# Tuning a minibinder against a Halomonas GGDEF domain-containing protein

Target sequence: MEQLANSDVLTGLLNRHGLKRCAESALQRNRQHGNRLALLMLDLDRFKPINDSYGHEAGDFVLQKVAKRIVHLARTGDHCARFGGDEFIILMENIEPGDSLAATDSLKTIVARIDQAIRSPIKLPCGARVSVSVSIGVSTCQGAEDATLESLLREADSHMYAVKSHQAAACYRYGSASS

Starting 65-residue binder: MSRAETLRRLVNKAFEYLANRGDDEGMEELVELWEDMDDESGRFSEEEWIERLRERVEELLRRRR

Folding the sequences together gives this model.
Amino acid sequence: MEQLANSDVLTGLLNRHGLKRCAESALQRNRQHGNRLALLMLDLDRFKPINDSYGHEAGDFVLQKVAKRIVHLARTGDHCARFGGDEFIILMENIEPGDSLAATDSLKTIVARIDQAIRSPIKLPCGARVSVSVSIGVSTCQGAEDATLESLLREADSHMYAVKSHQAAACYRYGSASS
Amino acid sequence: MSRAETLRRLVNKAFEYLANRGDDEGMEELVELWEDMDDESGRFSEEEWIERLRERVEELLRRRR
Repeated sequence: MEQLANSDVLTGLLNRHGLKRCAESALQRNRQHGNRLALLMLDLDRFKPINDSYGHEAGDFVLQKVAKRIVHLARTGDHCARFGGDEFIILMENIEPGDSLAATDSLKTIVARIDQAIRSPIKLPCGARVSVSVSIGVSTCQGAEDATLESLLREADSHMYAVKSHQAAACYRYGSASS
Repeated sequence: MSRAETLRRLVNKAFEYLANRGDDEGMEELVELWEDMDDESGRFSEEEWIERLRERVEELLRRRR
């Protein structure tokens, strides 16, 4: 009788619980077939100022528009989720098995496409145009690797943090951490 | 291959072409075009919608050549 809410009410994407269920099945299939599975973690930058400037309803509209862009760029069979706030997940199955650079370059192309589409301006119902940017962290697992959704999320988060820290370190300009 | 998958590939191919040329404005136009087409989807049969999207994408790419 437990009617689990597997969907995010605002966007219709999976919520965390729904994604976990899909991921368990996807990981089992990946182990059986030796394909590559990828998880993209997306964190919208500069989302809060939209709420501050245009109100909560405008922020919700932005989240809904971003979700729709993600779904349109995702392949049939990819799993798209929103974890609340401004955080989104794309779990991709059946990525071409990991040849070295060729497979990595294909994933980078997909990431760049998603990044560009999310950055494109959004026209609010009031007529104003706003933009968000996105930080994207990536994790993958191949074949027989003993991965879980939680480990993939942790790895993607670490990747995203490393990207943000590179940008922050550039602003800092000094590496005094060794002392 | 489904019609939706075919259309997704059309848009992704156009994105790839524009990205390879560094045409940020063209990519912005592509997103706006596809969202406008989505907003109009109820006005057309699936086949008509597909033809109109293809035509508009091809026109966009021709202009950005």

The site is mostly helical, covering target K65 to L73 and T109 to A117, with loop residues A74 to T76, S120 and P121 at its edges. The binder meets it with two helices. Helix 1 initially contributes R8, N12 and F15, and helix 2 contributes M27, E28, V31, E32, W34, E35 and D38.

All structures and outcomes here are computed, and none is confirmed by experiment. Each variant is made from and compared with the template, meaning the best design so far. Changes always refer to binder residues.

## R8→Q/N12→Y/E35→I

Relative to the starting template, R8→Q/N12→Y/E35→I is predicted to bind far worse. In the template, R8 rests on target R75, N12 lies against target R113, and E35 forms a salt bridge with target R69. The variant has no reliable pose, so its contacts cannot be read. Isoleucine cannot keep that salt bridge, but any of the three changes could contribute, and none is kept.

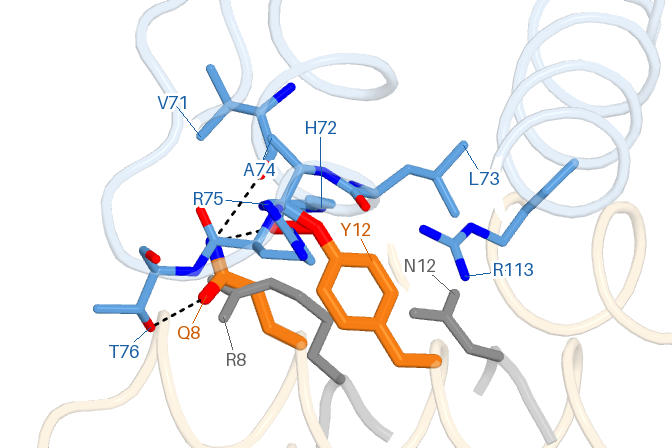
R8→Q and N12→Y near target V71 to T76 and R113, with old side chains gray, new ones orange and target residues blue. Each close-up shows one of several predicted models, with close polar atoms joined by dashes; the text goes by what most predictions agree on, which may be fewer bonds.

## D38→N

In silico, D38→N should lower affinity for the target. D38, on helix 2, pairs with target K68 and hydrogen bonds to target H72, while the asparagine version cannot be placed with confidence. The two side chains are similar in shape, which suggests that the negative charge matters on this basic patch. D38 stays.

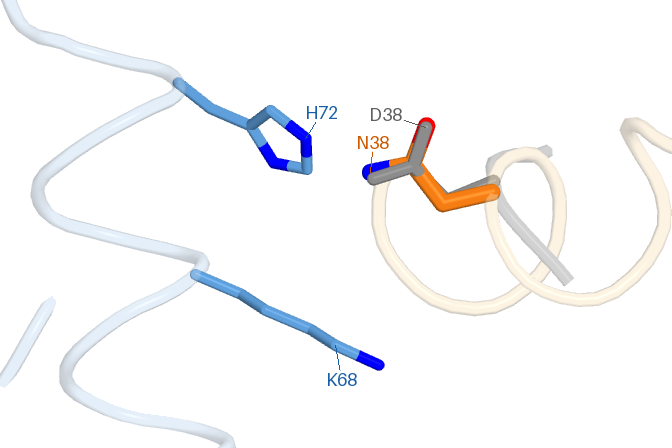
D38→N beside target K68 and H72.

## E28→R

E28→R comes out equivalent to the template in predicted binding. E28, on helix 2, lies against target S120 and P121, and arginine keeps only P121. Binder N12 also loses target R113, and F15 loses target Q116. Tolerance of a charge reversal suggests that this edge does not need an acid. The template is unchanged.

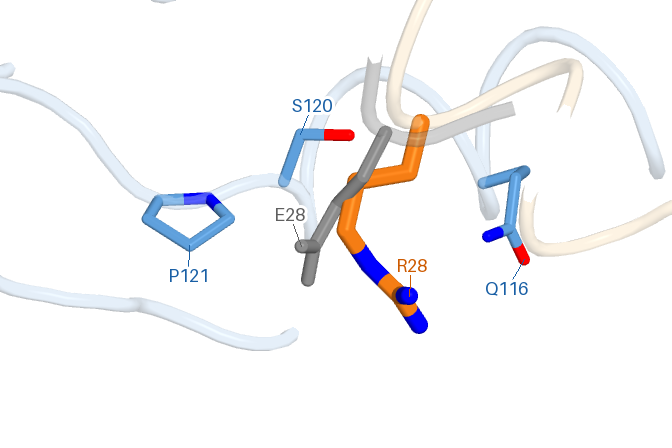
E28→R with target Q116, S120 and P121.

## E35→Q

For E35→Q, the modelled result is a large loss of binding relative to the template. Glutamine has nearly the shape of glutamate but no charge to pair with target R69, and no dependable pose emerges. This points to the salt bridge as an anchor, and its loss could be enough to explain the earlier triple variant. E35 stays.

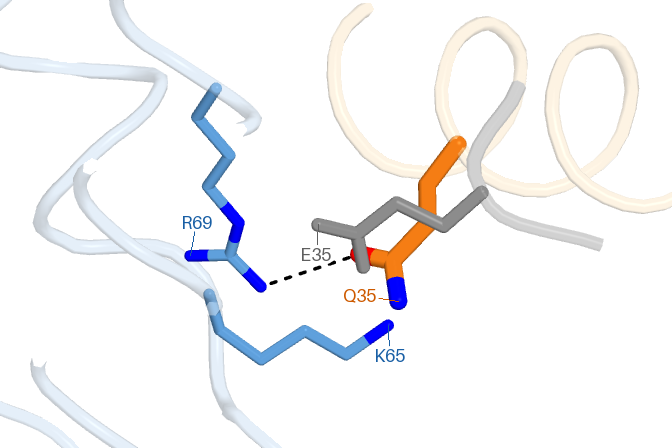
E35→Q near target K65 and R69.

## R8→S

The predicted interaction with the target is essentially unaffected by R8→S. The long arginine on helix 1 rests on target R75, whereas serine hydrogen bonds to the backbone of target A74. One contact with the loop seems to substitute for the other. The template keeps R8.

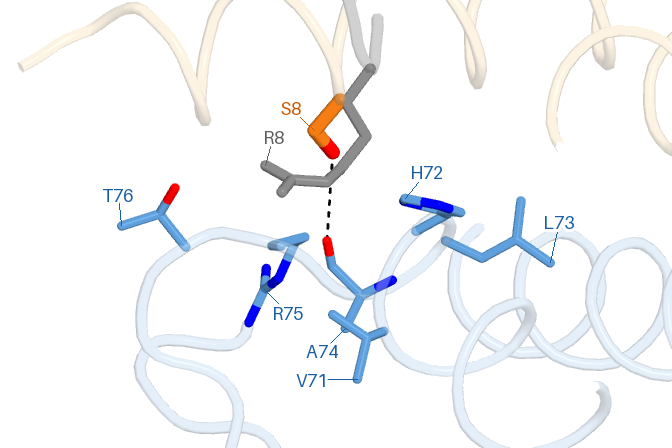
R8→S along target V71 to T76.

## A19→L

A19→L improves predicted engagement of the target. Alanine at this helix 1 position makes no consistent contact, but leucine reaches target A112, and binder E16 now settles against target T109. The larger nonpolar side chain probably covers surface that alanine leaves open. This variant becomes the template.

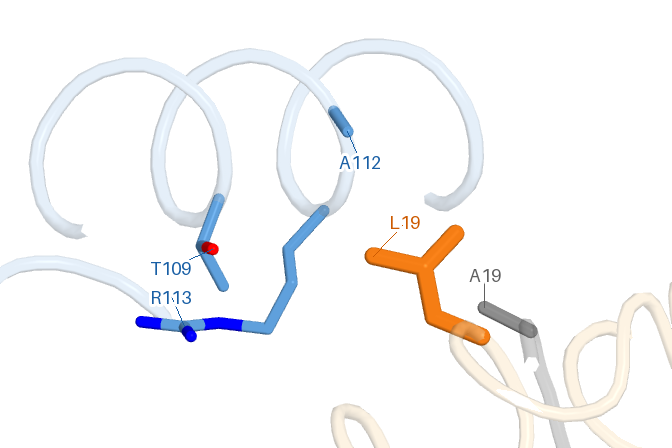
A19→L with target T109, A112 and R113.

## F15→Y

Relative to the new template, F15→Y is expected to bind worse. F15, on helix 1, sits among target L73, R113, Q116 and A117. Tyrosine keeps only L73 and R113, although binder R8 gains a hydrogen bond to the backbone of target V71. The added hydroxyl may fit poorly in this partly nonpolar spot, where it would have to shed water. F15 stays.

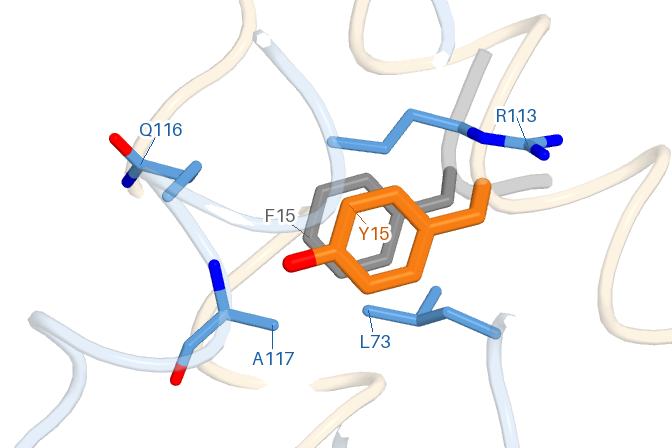
F15→Y among target L73, R113, Q116 and A117.

## E16→Q

In silico, E16→Q should leave affinity about where it is. The helix 1 glutamate touches target T109, while glutamine hydrogen bonds to target R113 instead. That looks like an even trade, with little depending on the charge here. The change is not carried forward.

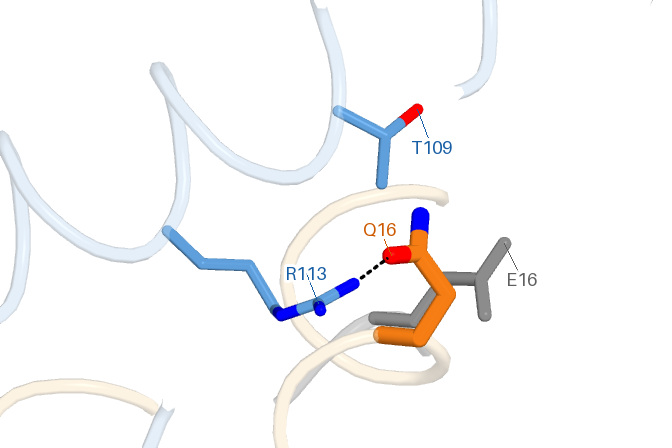
E16→Q near target T109 and R113.

## N12→T/E16→Q/V31→E

Against the template, N12→T/E16→Q/V31→E is predicted to be weaker. V31, on helix 2, packs against target R69, A117 and S120. Glutamate replaces that packing with a salt bridge to R69, and the binder shifts. Position 12 only grazes the target before and after, and Q16 leaves target T109 to brush L73 and R113.

In the shifted pose, binder F15 swaps target R113 and Q116 for R69, R8 loses its hydrogen bond to target T76, and L19 gains packing and a backbone hydrogen bond with Q116. Losing the valine's fit is a plausible cause, but V31→E is not tested alone. The template stands.

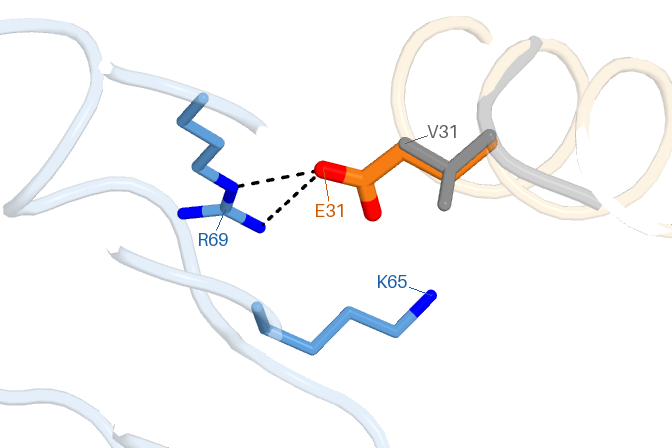
V31→E near target K65 and R69, with the old binder laid onto the new pose.

## R8→K/E28→D/W34→F

For R8→K/E28→D/W34→F, the computed result is a gain in binding over the template. K8 keeps the arginine's hydrogen bond to the backbone of target A74, adds one to the V71 backbone, and lies against R75 and T76, without the old hydrogen bond to T76. Backbone carbonyls are natural partners for a lysine's amino group.

On helix 2, the shorter D28 gives up target P121 but hydrogen bonds to S120. F34 touches target R69 as well as H72, where the tryptophan in the template touches only H72. The credit cannot be divided, and all three changes enter the template.

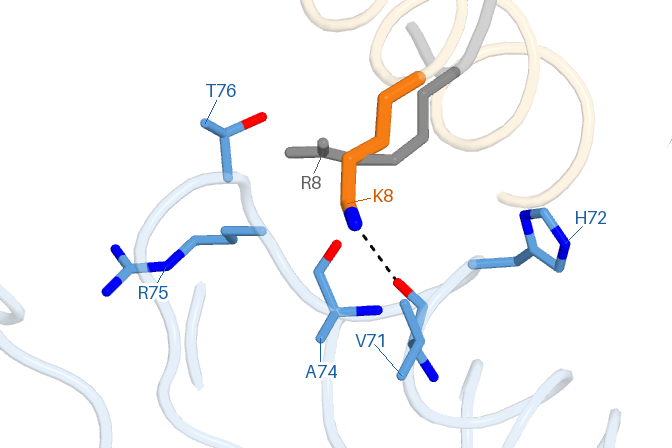
R8→K beside target V71, H72, A74, R75 and T76.

## F34→L

The modelled interaction benefits greatly from F34→L. Leucine keeps target H72 and loses R69, so its own contacts do not explain the gain. Elsewhere, binder D39 forms a salt bridge with target K65 and L19 reaches target Q116, while N12 loses target R113 and F15 loses Q116. A smaller side chain may let the helices settle more favorably. This variant is the new template.

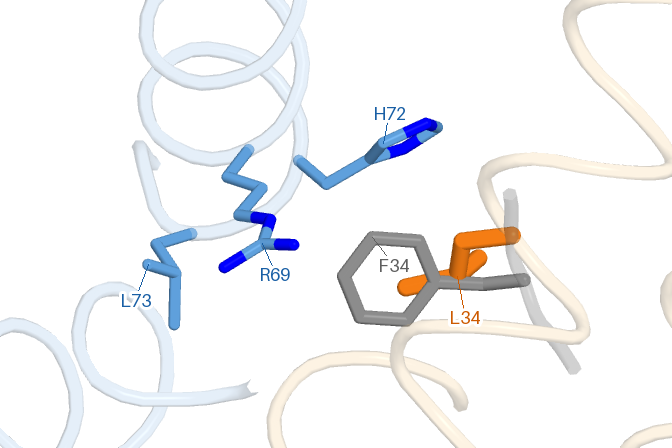
F34→L with target R69, H72 and L73.

## F15→Y with L34 in place

On this template, F15→Y brings a large loss in predicted engagement. Tyrosine touches the same target residues as phenylalanine: L73, R113 and A117. The losses appear farther away, as binder K8 leaves target R75 and T76, and D38 stops packing against target H72. The hydroxyl may disturb how the whole binder sits. F15 is retained.

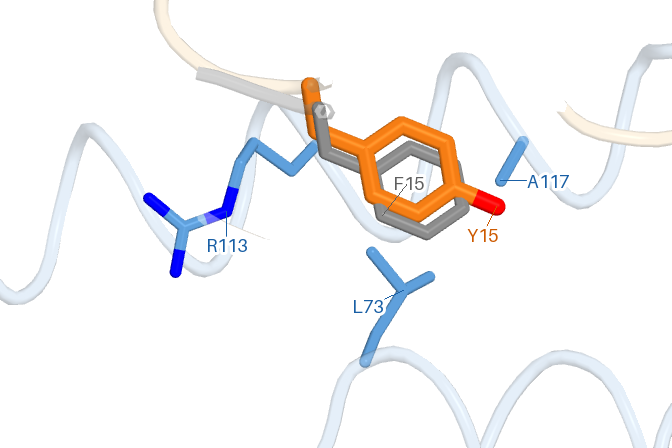
F15→Y against target L73, R113 and A117.

## F44→L

Relative to the template, F44→L is predicted to bind about the same. Position 44 lies in a binder loop, and neither side chain contacts the target consistently, which probably explains the indifference. F44 stays.

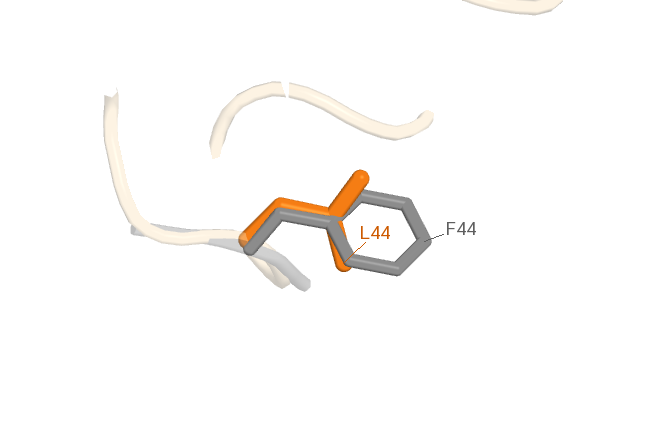
F44→L, with no target residue close enough to draw.

## N12→A

In silico, N12→A should reduce affinity. In this template, N12 on helix 1 rests against target L73, whereas alanine only skims target R113. A methyl group seems too short to replace the asparagine's packing, so N12 is kept.

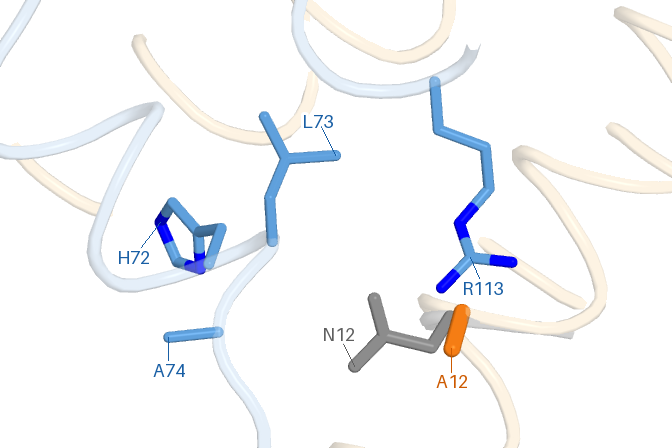
N12→A near target H72, L73, A74 and R113.

## E35→F

E35→F is far weaker than the template in the prediction. E35 now lies against target K65 as well as pairing with R69, and phenylalanine leaves no trustworthy pose. Aromatic rings can stack on arginine, but that apparently cannot replace the charge pair. Isoleucine, glutamine and phenylalanine all remove the acid, and every variant carrying one fares much worse. E35 remains.

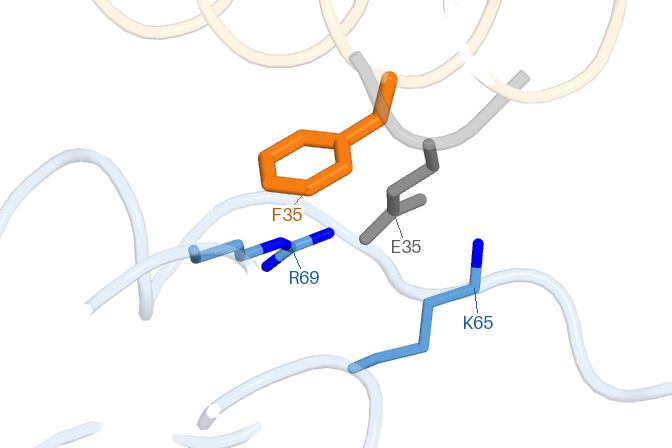
E35→F facing target K65 and R69.

## L19→R

With L19→R, the computed result is a loss of binding relative to the template. Leucine covers target A112, R113 and Q116, while arginine keeps only A112. Binder N12 gains packing and a hydrogen bond with R113, evidently without making up the difference. A positive side chain next to R113 is probably a poor substitute for compact nonpolar bulk. L19 stays.

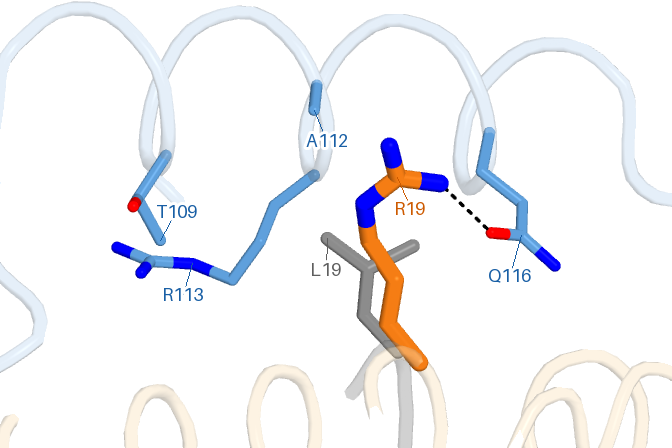
L19→R with target T109, A112, R113 and Q116.

## F15→Y/N20→A/L34→F

The predicted interaction suffers badly with F15→Y/N20→A/L34→F, despite several new contacts. Y15 adds target Q116 and a hydrogen bond to the A117 backbone, and F34 regains target R69. Position 20, on helix 1, has no consistent contact either way. Binder N12 touches target R113, E16 forms a salt bridge with it, and D28 packs on target S120.

However, binder E35 loses target K65, and D38 no longer packs against target H72. Y15 and F34 each fare worse in single comparisons, so both probably contribute. None of these changes is kept.

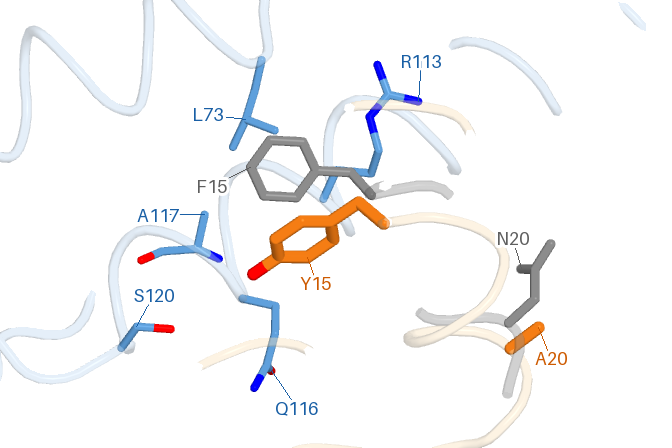
F15→Y and N20→A with target L73, R113, Q116, A117 and S120.

## The resulting design

The best design overall is the F34→L variant, which differs from the start by R8→K/A19→L/E28→D/W34→L. It is predicted to bind far better than the starting binder, and its interface is modelled with confidence.

Final sequence: MSRAETLKRLVNKAFEYLLNRGDDEGMDELVELLEDMDDESGRFSEEEWIERLRERVEELLRRRR

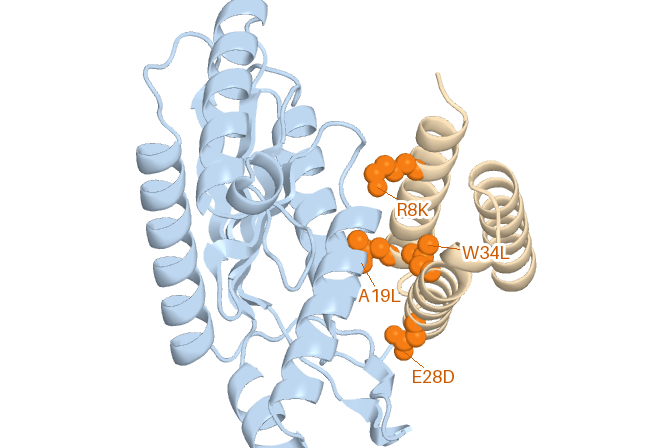
The final complex, with the target pale blue, the binder pale orange and side chains that differ from the start as orange spheres.

## What this target wants

The predictions favor acidic side chains on helix 2 facing the target's basic patch. The clearest case is E35 against target R69, followed by D38 at target H72, and neither tolerates its neutral amide. D39 adds a salt bridge to target K65, though it is never varied.

Beside those charges, the predictions favor well-fitted nonpolar residues: F15 against target L73, R113 and A117, L19 over target A112, R113 and Q116, and leucine over phenylalanine at 34 against target H72. V31 also packs here, with weaker evidence for its importance. Asparagine is preferred to alanine at 12. The edges look more forgiving, with polar side chains at 8, 16 and 28 open to some exchange.

The predictions argue against neutralizing 35 or 38, or placing tyrosine at 15 or arginine at 19. An extra hydrogen bond or salt bridge does not ensure a gain, so check what each change does to the rest of the interface.